Reshaping a Nanobody Against a Phage Tail Assembly Protein

The target is a phage tail assembly protein from Corynebacterium, numbered in order along the chain shown: MATFTLDSLREVVDKKYAPTVIEDGDTRYELPNILRLEKKKRDKIFDLIASIEGAIEDGDGEDFDAQLSIFSEIIETAEKNGNGKALVNNLDDPAMLLEVATSWMEASELGEAEL
The starting binder is a nanobody, numbered the same way: EVQLQASGGGFVQPGGSLRLSCAASGYTLLFLYMGWFRQAPGKEREFVSAIRTVGVVTTYYADSVKGRFTISRDNSKNTVYLQMNSLRAEDTATYYCAPRLPLSRGPIGGYSKYWGQGTQVTVSS

A model of the two together, with the target as the first chain:
């Protein structure tokens, strides 16, 4: 039988659902695991993911800038310290933007641990 | 129009091998996240394998196929492959390729139109 204190339970969760962190000098951007976000933010992010899929289904599969813009909004929404816009502006290379967005989305999908 | 075409299925004896191909036409960022799925008669669709090519190429496998199947991608041919070795009767299914974003809440692969007809794999003595 396992017994937790509230503090020990918080420590287990903090370790298991670690954030995605980007450091730029003295600035630290933090993207918490999606399970650690406010419901309002989680709902928005799931809607944004659905909109990427919908854009492809409408035959706009070559609208690269629209897809990138949605990934930018996902990152901006997820950043916990109000620095999401600054982070997105620093990720002006599409490859950097995609790497951050996909790394965060993969880490947030608990199925990743089954690899 | 963006399209995916799965092919390479066939009839094979247990222990045999097959290589499936998934050819893509058109372009979408979703092609960075390609997967193989399968459905046996009377069963629900199940995940088989996925490959992601954003940054570091990463591959994923369902436990039931680890060590036997290998997913790969040839970007010059815009084609994803599934090498299936040591095939078993339980691998008998229709195999489909489709994209799949992380955290997707929609149908597996995100798009019903990518599902197509699939390619039949039958493993029997």
């Amino acid at each position: 039988m396992a017994t937790f204190t509230l503090d020990s339970l918080r420590e287990v969760v903090d370790k298991k659902y670690a954030p995605t962190v980007i450091e730029d000098g003295d600035t630290r951007y933090e993207l918490p695991n999606i399970l650690r976000l406010e419901k309002k933010k989680r709902d928005k992010i799931f809607d944004l993911i659905a909109s990427i899929e919908g854009a492809i289904e409408d035959g706009d599969g070559e609208d690269f800038d629209a897809q990138l813009s949605i990934f930018s909004e996902i990152i901006e929404t997820a950043e916990k310290n109000g620095n999401g816009k600054a982070l997105v502006n620093n990720l002006d290379d599409p490859a950097m933007l995609l790497e951050v967005a996909t790394s965060w989305m993969e880490a947030s999908e608990l199925g990743e641990a089954e690899l | 129009e963006v399209q995916l075409q799965a092919s390479g299925g066939g009839f094979v004896q247990p222990g045999g091998s097959l290589r499936l191909s998934c050819a893509a036409s058109g372009y979408t960022l979703l092609f960075l996240y390609m997967g193989w799925f399968r459905q046996a008669p009377g069963k629900e669709r199940e995940f088989v394998s996925a490959i992601r090519t954003v940054g570091v190429v990463t591959t994923y496998y369902a436990d039931s196929v680890k060590g036997r199947f290998t997913i790969s991608r040839d970007n010059s041919k815009n084609t994803v492959y599934l090498q299936m070795n040591s095939l078993r009767a339980e691998d008998t299914a229709t195999y489909y390729c489709a994209p799949r974003l992380p955290l997707s809440r929609g149908p597996i692969g995100g798009y019903s139109k990518y599902w197509g007809q699939g390619t039949q794999v039958t493993v029997s003595s």
Every structure here is a computed model, and every verdict on binding is derived from such models, not from a measurement.

Trial 1 pairs two swaps in the starting binder: leucine 32 to isoleucine, in the first binding loop (CDR1), and leucine 103 to serine, in the third (CDR3). Leu32 has no steady contact with the target. Leu103 sits among the target's Ile34, Ile49, Met105, Ser108 and Glu109, and its backbone hydrogen-bonds to Glu109. Carrying both swaps, the binder is predicted to be badly impaired in binding relative to the starting design, which remains the current lead. The model gives no reliable placement for either new residue. Serine is small and polar, so it probably fills this greasy site poorly.

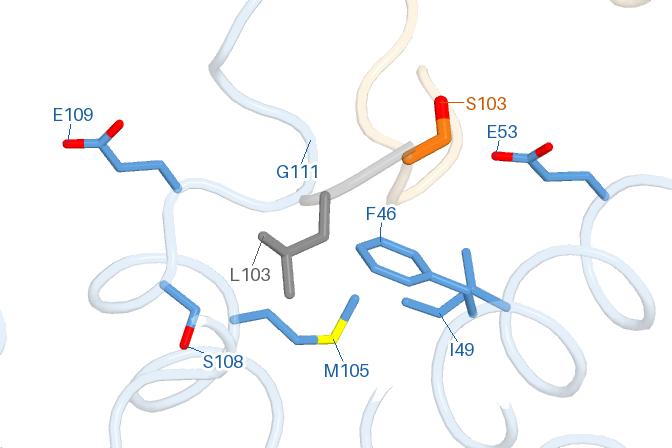
Leucine 103 to serine, with the old side chain in gray, the new one in orange and target residues including Ile49, Met105 and Glu109 in blue. Here and below, any dashes link polar atoms that lie close in one sampled model; the text follows the consensus of the predictions, so the two can differ.

Trial 2 makes three swaps in CDR3: leucine 101 to histidine, leucine 103 to valine and tyrosine 111 to phenylalanine. Leu101 rests on the target's Ile52, Leu103 has the contacts just described, and Tyr111 lies against Glu53, Ile56 and Glu57. By predicted effect, this mutant is strongly affinity-reducing, and the lead stands. No new contact can be read with confidence. Histidine is more polar than leucine and valine is shorter, so a weakened greasy core is a fair inference, though the three swaps cannot be separated.

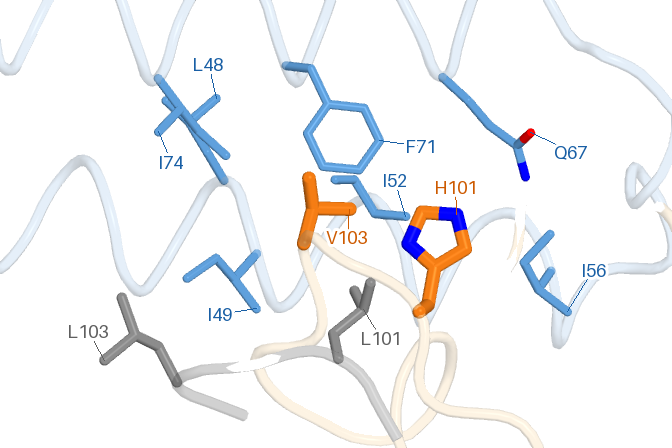
Leucine 101 to histidine and leucine 103 to valine, laid onto the earlier design's pose near target residues Ile49, Ile52 and Phe71.

Trial 3 combines threonine 59 to arginine, at the end of the second loop (CDR2), with arginine 105 to glutamate and glycine 110 to lysine in CDR3. Thr59 only grazes the target's Leu115, Arg105 lies on Phe46, and Gly110 has no steady contact. Modeling suggests that with these swaps the binder loses affinity for the target, so the lead is kept. The new side chains have no dependable positions. Glutamate 105 may be the poorest fit, since it brings negative charge to a target surface rich in glutamate.

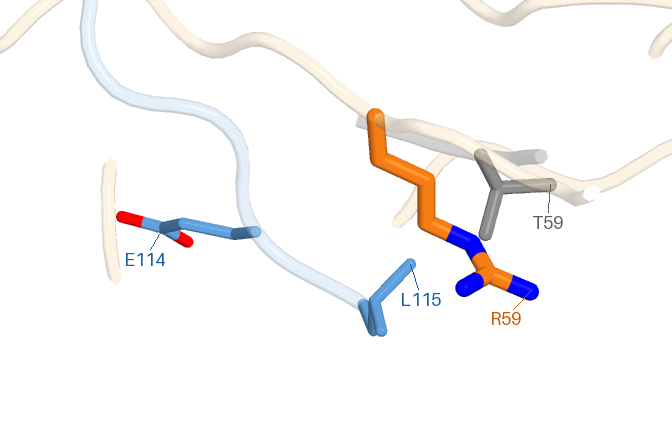
Threonine 59 to arginine, beside target residues Glu114 and Leu115.

Trial 4 swaps threonine 28 to aspartate in CDR1 and arginine 105 to tryptophan in CDR3. Thr28 hydrogen-bonds to the target's Gln67, and Arg105 again covers Phe46. The predicted affinity of this variant, set against the current lead, comes out behind, and neither swap is kept. The new contacts are unresolved. Both swaps make the binder's charge more negative, which may suit this acidic surface badly.

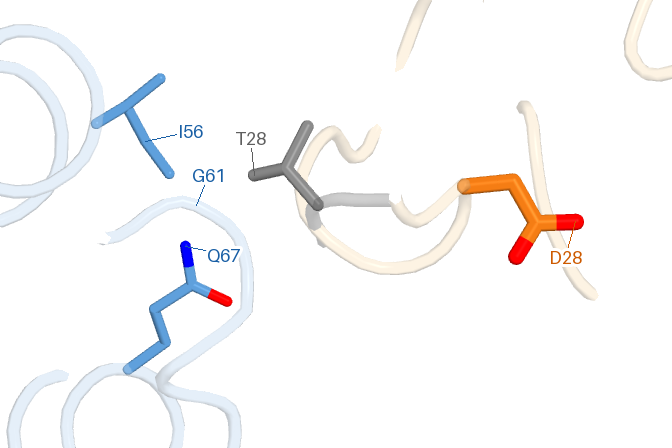
Threonine 28 to aspartate, laid onto the earlier design's pose near target residues Ile56, Gly61 and Gln67.

Trial 5 swaps tyrosine 33 to aspartate in CDR1 and serine 112 to tyrosine in CDR3. Tyr33 leans on the target's Thr102, while Ser112 only brushes Glu57. For this variant the predicted strength of binding shrinks, and the lead stays put. The model offers no firm view of either new residue. Aspartate gives up an aromatic ring and adds a negative charge close to target glutamates, a plausible source of the loss.

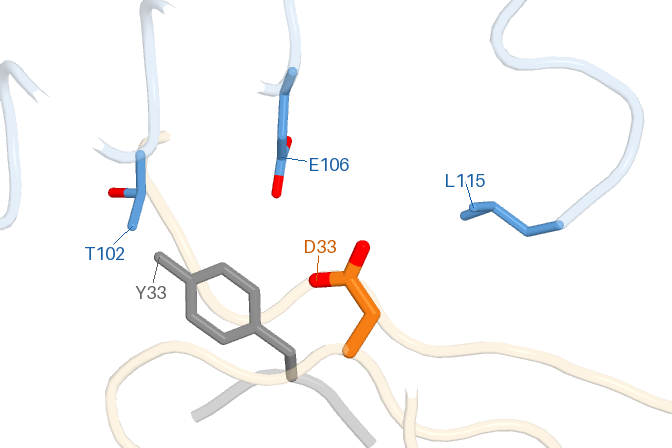
Tyrosine 33 to aspartate, near target residues Thr102, Glu106 and Leu115.

Trial 6 brings leucine 30 to phenylalanine and tyrosine 33 to lysine, both in CDR1, together with proline 107 to serine in CDR3. Leu30 packs against the target's Ile52 and Ile56, Tyr33 against Thr102, and Pro107 touches nothing steadily. Carrying these swaps, the binder is predicted to be improved in binding relative to the lead, and all three are carried forward. The pose shifts. Lys33 forms a salt bridge with Glu112, and Ser107 hydrogen-bonds to Glu53 through its backbone and to Glu57 through its side chain, while Phe30 finds no steady partner. Opposite charges pairing at position 33 may help, but the trial does not isolate it.

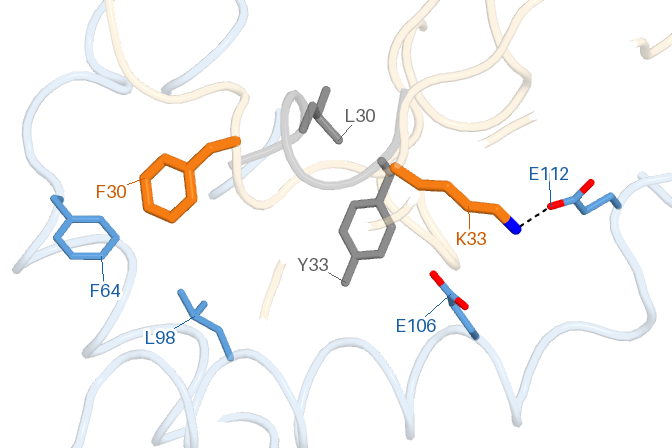
Leucine 30 to phenylalanine and tyrosine 33 to lysine, with the old binder laid onto the new pose near target residues Phe64, Glu106 and Glu112.

Trial 7 swaps proline 102 to tyrosine and arginine 105 to lysine, both in CDR3. Pro102 touches the target's Met105 and Glu106, and Arg105 touches Phe46. By predicted effect, this mutant is strongly affinity-reducing, so the lead is unchanged. Yet Tyr102 touches more than proline did, adding Thr102 and Glu109, and Lys105 stays on Phe46. Elsewhere, Arg52 loses a hydrogen bond to Ser103, and Gly106 loses its backbone bond to Glu53. The larger ring may disturb its neighbors, but the contacts do not fully explain so large a drop.

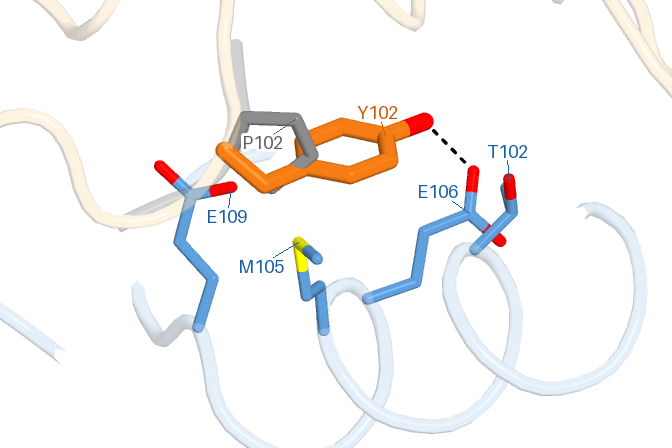
Proline 102 to tyrosine, among target residues Thr102, Met105, Glu106 and Glu109.

Trial 8 swaps leucine 29 to phenylalanine in CDR1 and arginine 52 to tyrosine in CDR2. In the current lead Leu29 has no steady contact, whereas Arg52 forms salt bridges with the target's Glu99 and Glu106 and hydrogen-bonds to Ser103. Modeling suggests that the binder loses a great deal of affinity, and neither swap is adopted. The new contacts are unclear. Tyrosine has no positive charge to offer two glutamates, which probably matters.

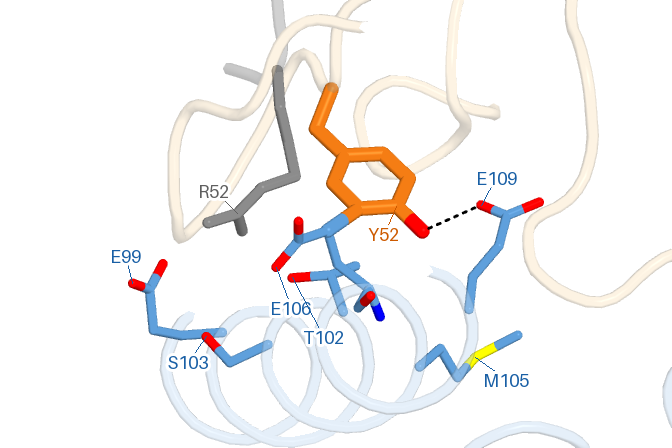
Arginine 52 to tyrosine, near target residues Glu99, Ser103 and Glu106.

Trial 9 swaps lysine 33 to histidine in CDR1 and leucine 103 to isoleucine in CDR3. Lys33 holds its salt bridge with the target's Glu112, and Leu103 still fills the site around Ile34, Ile49 and Met105. The predicted affinity of this variant comes out far behind the current lead, which is retained. Neither replacement is placed convincingly. Histidine is usually less charged than lysine, so a weaker pairing with glutamate is one possible reason.

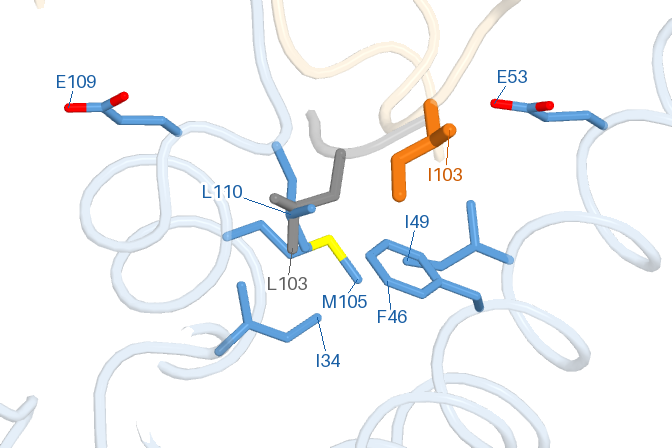
Leucine 103 to isoleucine, among target residues Ile34, Ile49, Met105 and Glu109.

Trial 10 swaps serine 104 to threonine and glycine 106 to serine, both in CDR3. Both old residues hydrogen-bond to the target's Glu53, Ser104 by its side chain and Gly106 by its backbone. For this variant the predicted strength of binding shrinks, and the lead holds. Thr104 now only packs against Glu53, while Ser106 bonds to it by its side chain. Leu101 also loses Ile49 and Met105. Threonine's extra bulk may be what unsettles this tight spot.

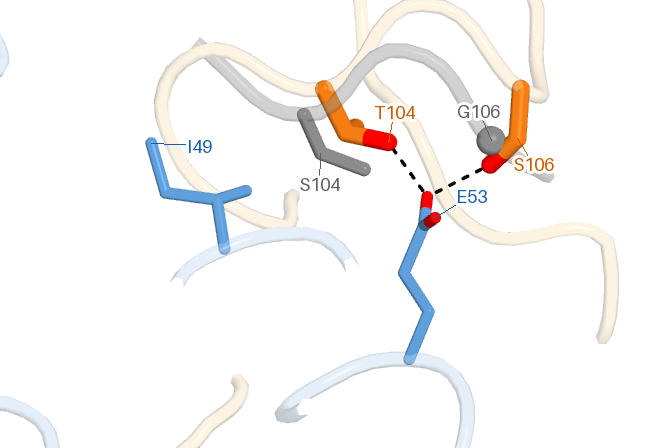
Serine 104 to threonine and glycine 106 to serine, near target residues Ile49 and Glu53.

Trial 11 swaps serine 104 and serine 107, both in CDR3, to histidine. Ser104 bonds to the target's Glu53, and Ser107 to Glu53 and Glu57. Carrying these swaps, the binder is predicted to be impaired in binding relative to the lead, and they are dropped. His104 keeps its hydrogen bond, but His107 merely skims Glu53. Arg100 gains a salt bridge with Glu112, while Leu101 again loses Ile49 and Met105. Histidine's size may crowd a place that small serines fit.

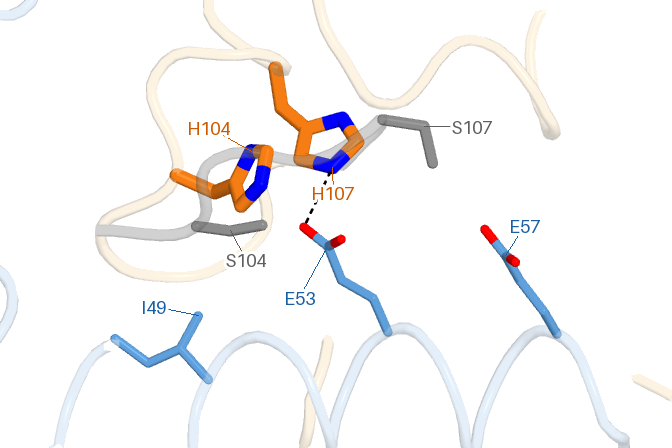
Serine 104 and serine 107 to histidine, near target residues Ile49, Glu53 and Glu57.

Trial 12 swaps tyrosine 27 to arginine in CDR1 and leucine 101 to tyrosine in CDR3. Tyr27 covers the target's Gly61, Glu62 and Phe64, and Leu101 nestles against Ile49, Ile52, Glu53 and Met105. By predicted effect, this mutant is strongly affinity-reducing, and the lead remains. No contact of the new residues is dependable. Tyrosine is bulkier and more polar than leucine, probably a poor match for that greasy patch.

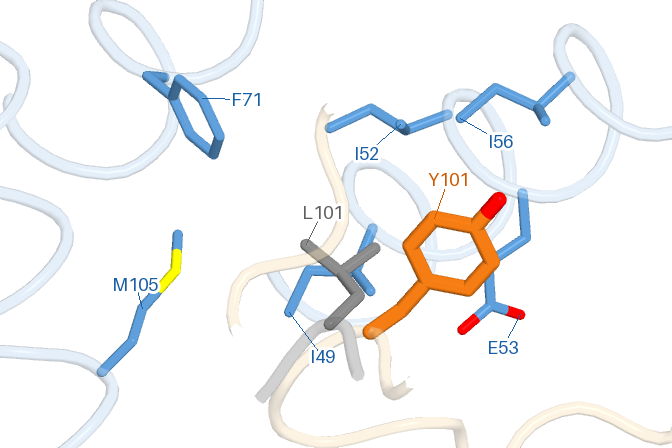
Leucine 101 to tyrosine, among target residues Ile49, Ile52 and Met105.

Trial 13 swaps arginine 52 to serine in CDR2 and serine 104 to alanine in CDR3. Arg52 pairs with the target's Glu99 and Glu106 and bonds to Ser103; Ser104 bonds to Glu53. Modeling suggests a large loss of affinity for the target, and the lead is kept. The new placements are uncertain. Serine lacks arginine's charge and alanine lacks serine's hydroxyl, so both swaps likely cost polar contacts with glutamates.

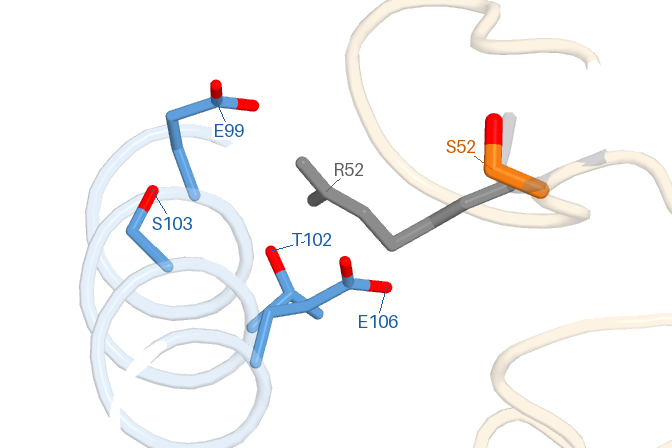
Arginine 52 to serine, near target residues Glu99, Ser103 and Glu106.

Trial 14 swaps lysine 33 to arginine in CDR1, arginine 52 to histidine in CDR2 and arginine 105 to lysine in CDR3. The old residues meet the target's Glu112, the Glu99 and Glu106 pair with Ser103, and Phe46, respectively. The predicted affinity of this variant comes out far behind the current lead, which stays. The model cannot settle the new contacts. Arginine 33 and lysine 105 keep their positive charge, so histidine 52, usually less charged than arginine, is the likelier weak point, though this is not isolated.

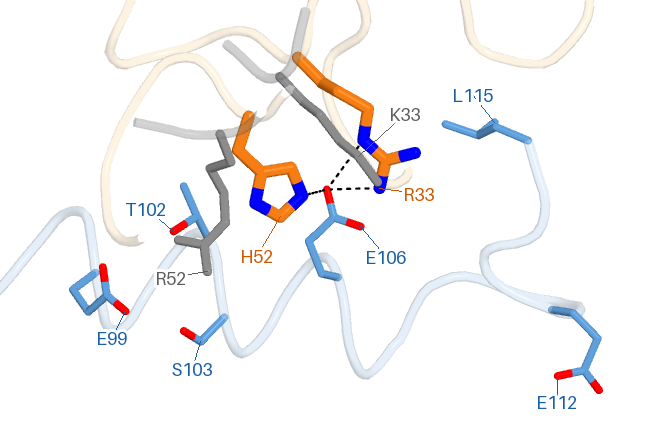
Lysine 33 to arginine and arginine 52 to histidine, near target residues Glu99, Glu106 and Glu112.

Trial 15 swaps isoleucine 108 to arginine and tyrosine 111 to phenylalanine, both in CDR3. Ile108 packs on the target's Glu53 and bonds to it through its backbone, while Tyr111 has no steady contact in this lead. For this variant the predicted strength of binding grows, and both swaps are carried forward. Arg108 now lies on Leu115, and Phe111 on Glu53 and Ile56. Phe30 also gains Ala55, though Arg105 leaves Phe46. Phenylalanine is greasier than tyrosine, which may suit Ile56.

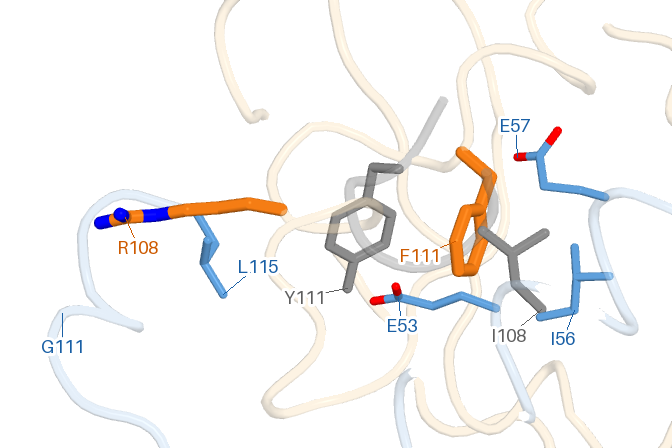
Isoleucine 108 to arginine and tyrosine 111 to phenylalanine, with the old binder laid onto the new pose near target residues Glu53, Ile56 and Leu115.

Trial 16 swaps valine 54 to serine in CDR2 and glycine 106 to asparagine in CDR3. Val54 packs on the target's Leu98, and Gly106 just grazes Glu53. Carrying these swaps, the binder is predicted to be improved in binding relative to the lead, and both are kept. Ser54 and Asn106 themselves make only glancing contacts. The clearer gains are elsewhere: Glu1 packs on Gly59, Val2 pairs with Gly59 backbone to backbone, and Tyr27 does the same with Glu62. Why these swaps should bring that about, the contacts do not show.

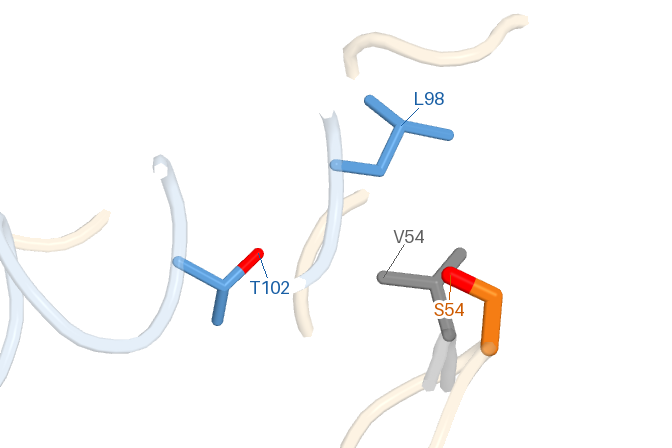
Valine 54 to serine, near target residues Leu98 and Thr102.

The design from trial 16 is the overall best, predicted to bind far better than the starting binder: EVQLQASGGGFVQPGGSLRLSCAASGYTLFFLKMGWFRQAPGKEREFVSAIRTSGVVTTYYADSVKGRFTISRDNSKNTVYLQMNSLRAEDTATYYCAPRLPLSRNSRGGFSKYWGQGTQVTVSS

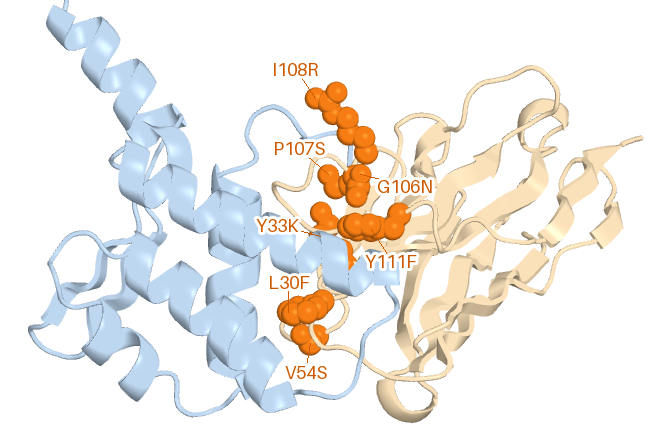
The whole final complex, with the target in pale blue, the binder in pale orange and the side chains that differ from the start as orange spheres.

What the predictions favor is a greasy center ringed by positive charge. Leucine suits positions 101 and 103, against the target's Ile49, Ile52 and Met105; every replacement tried there falls in a losing trial, even valine and isoleucine at 103, though always alongside other swaps. Phenylalanine at 30 and 111 adds to this center in the final model, around Ile52 and Ile56. Arginine at 52 answers Glu99 and Glu106, and tyrosine, serine and histidine all appear in heavy losses there. Lysine at 33 also faces glutamates, pairing with Glu106 in the final model; aspartate, histidine and arginine do worse in company. Serine at 104 should stay small and able to hydrogen-bond to Glu53. The things to avoid are added negative charge facing this acidic surface, bulk at 102 or 104, and the assumption that more contacts mean tighter predicted binding. Because swaps always came together, each of these lessons is a lead to test singly, not a settled rule.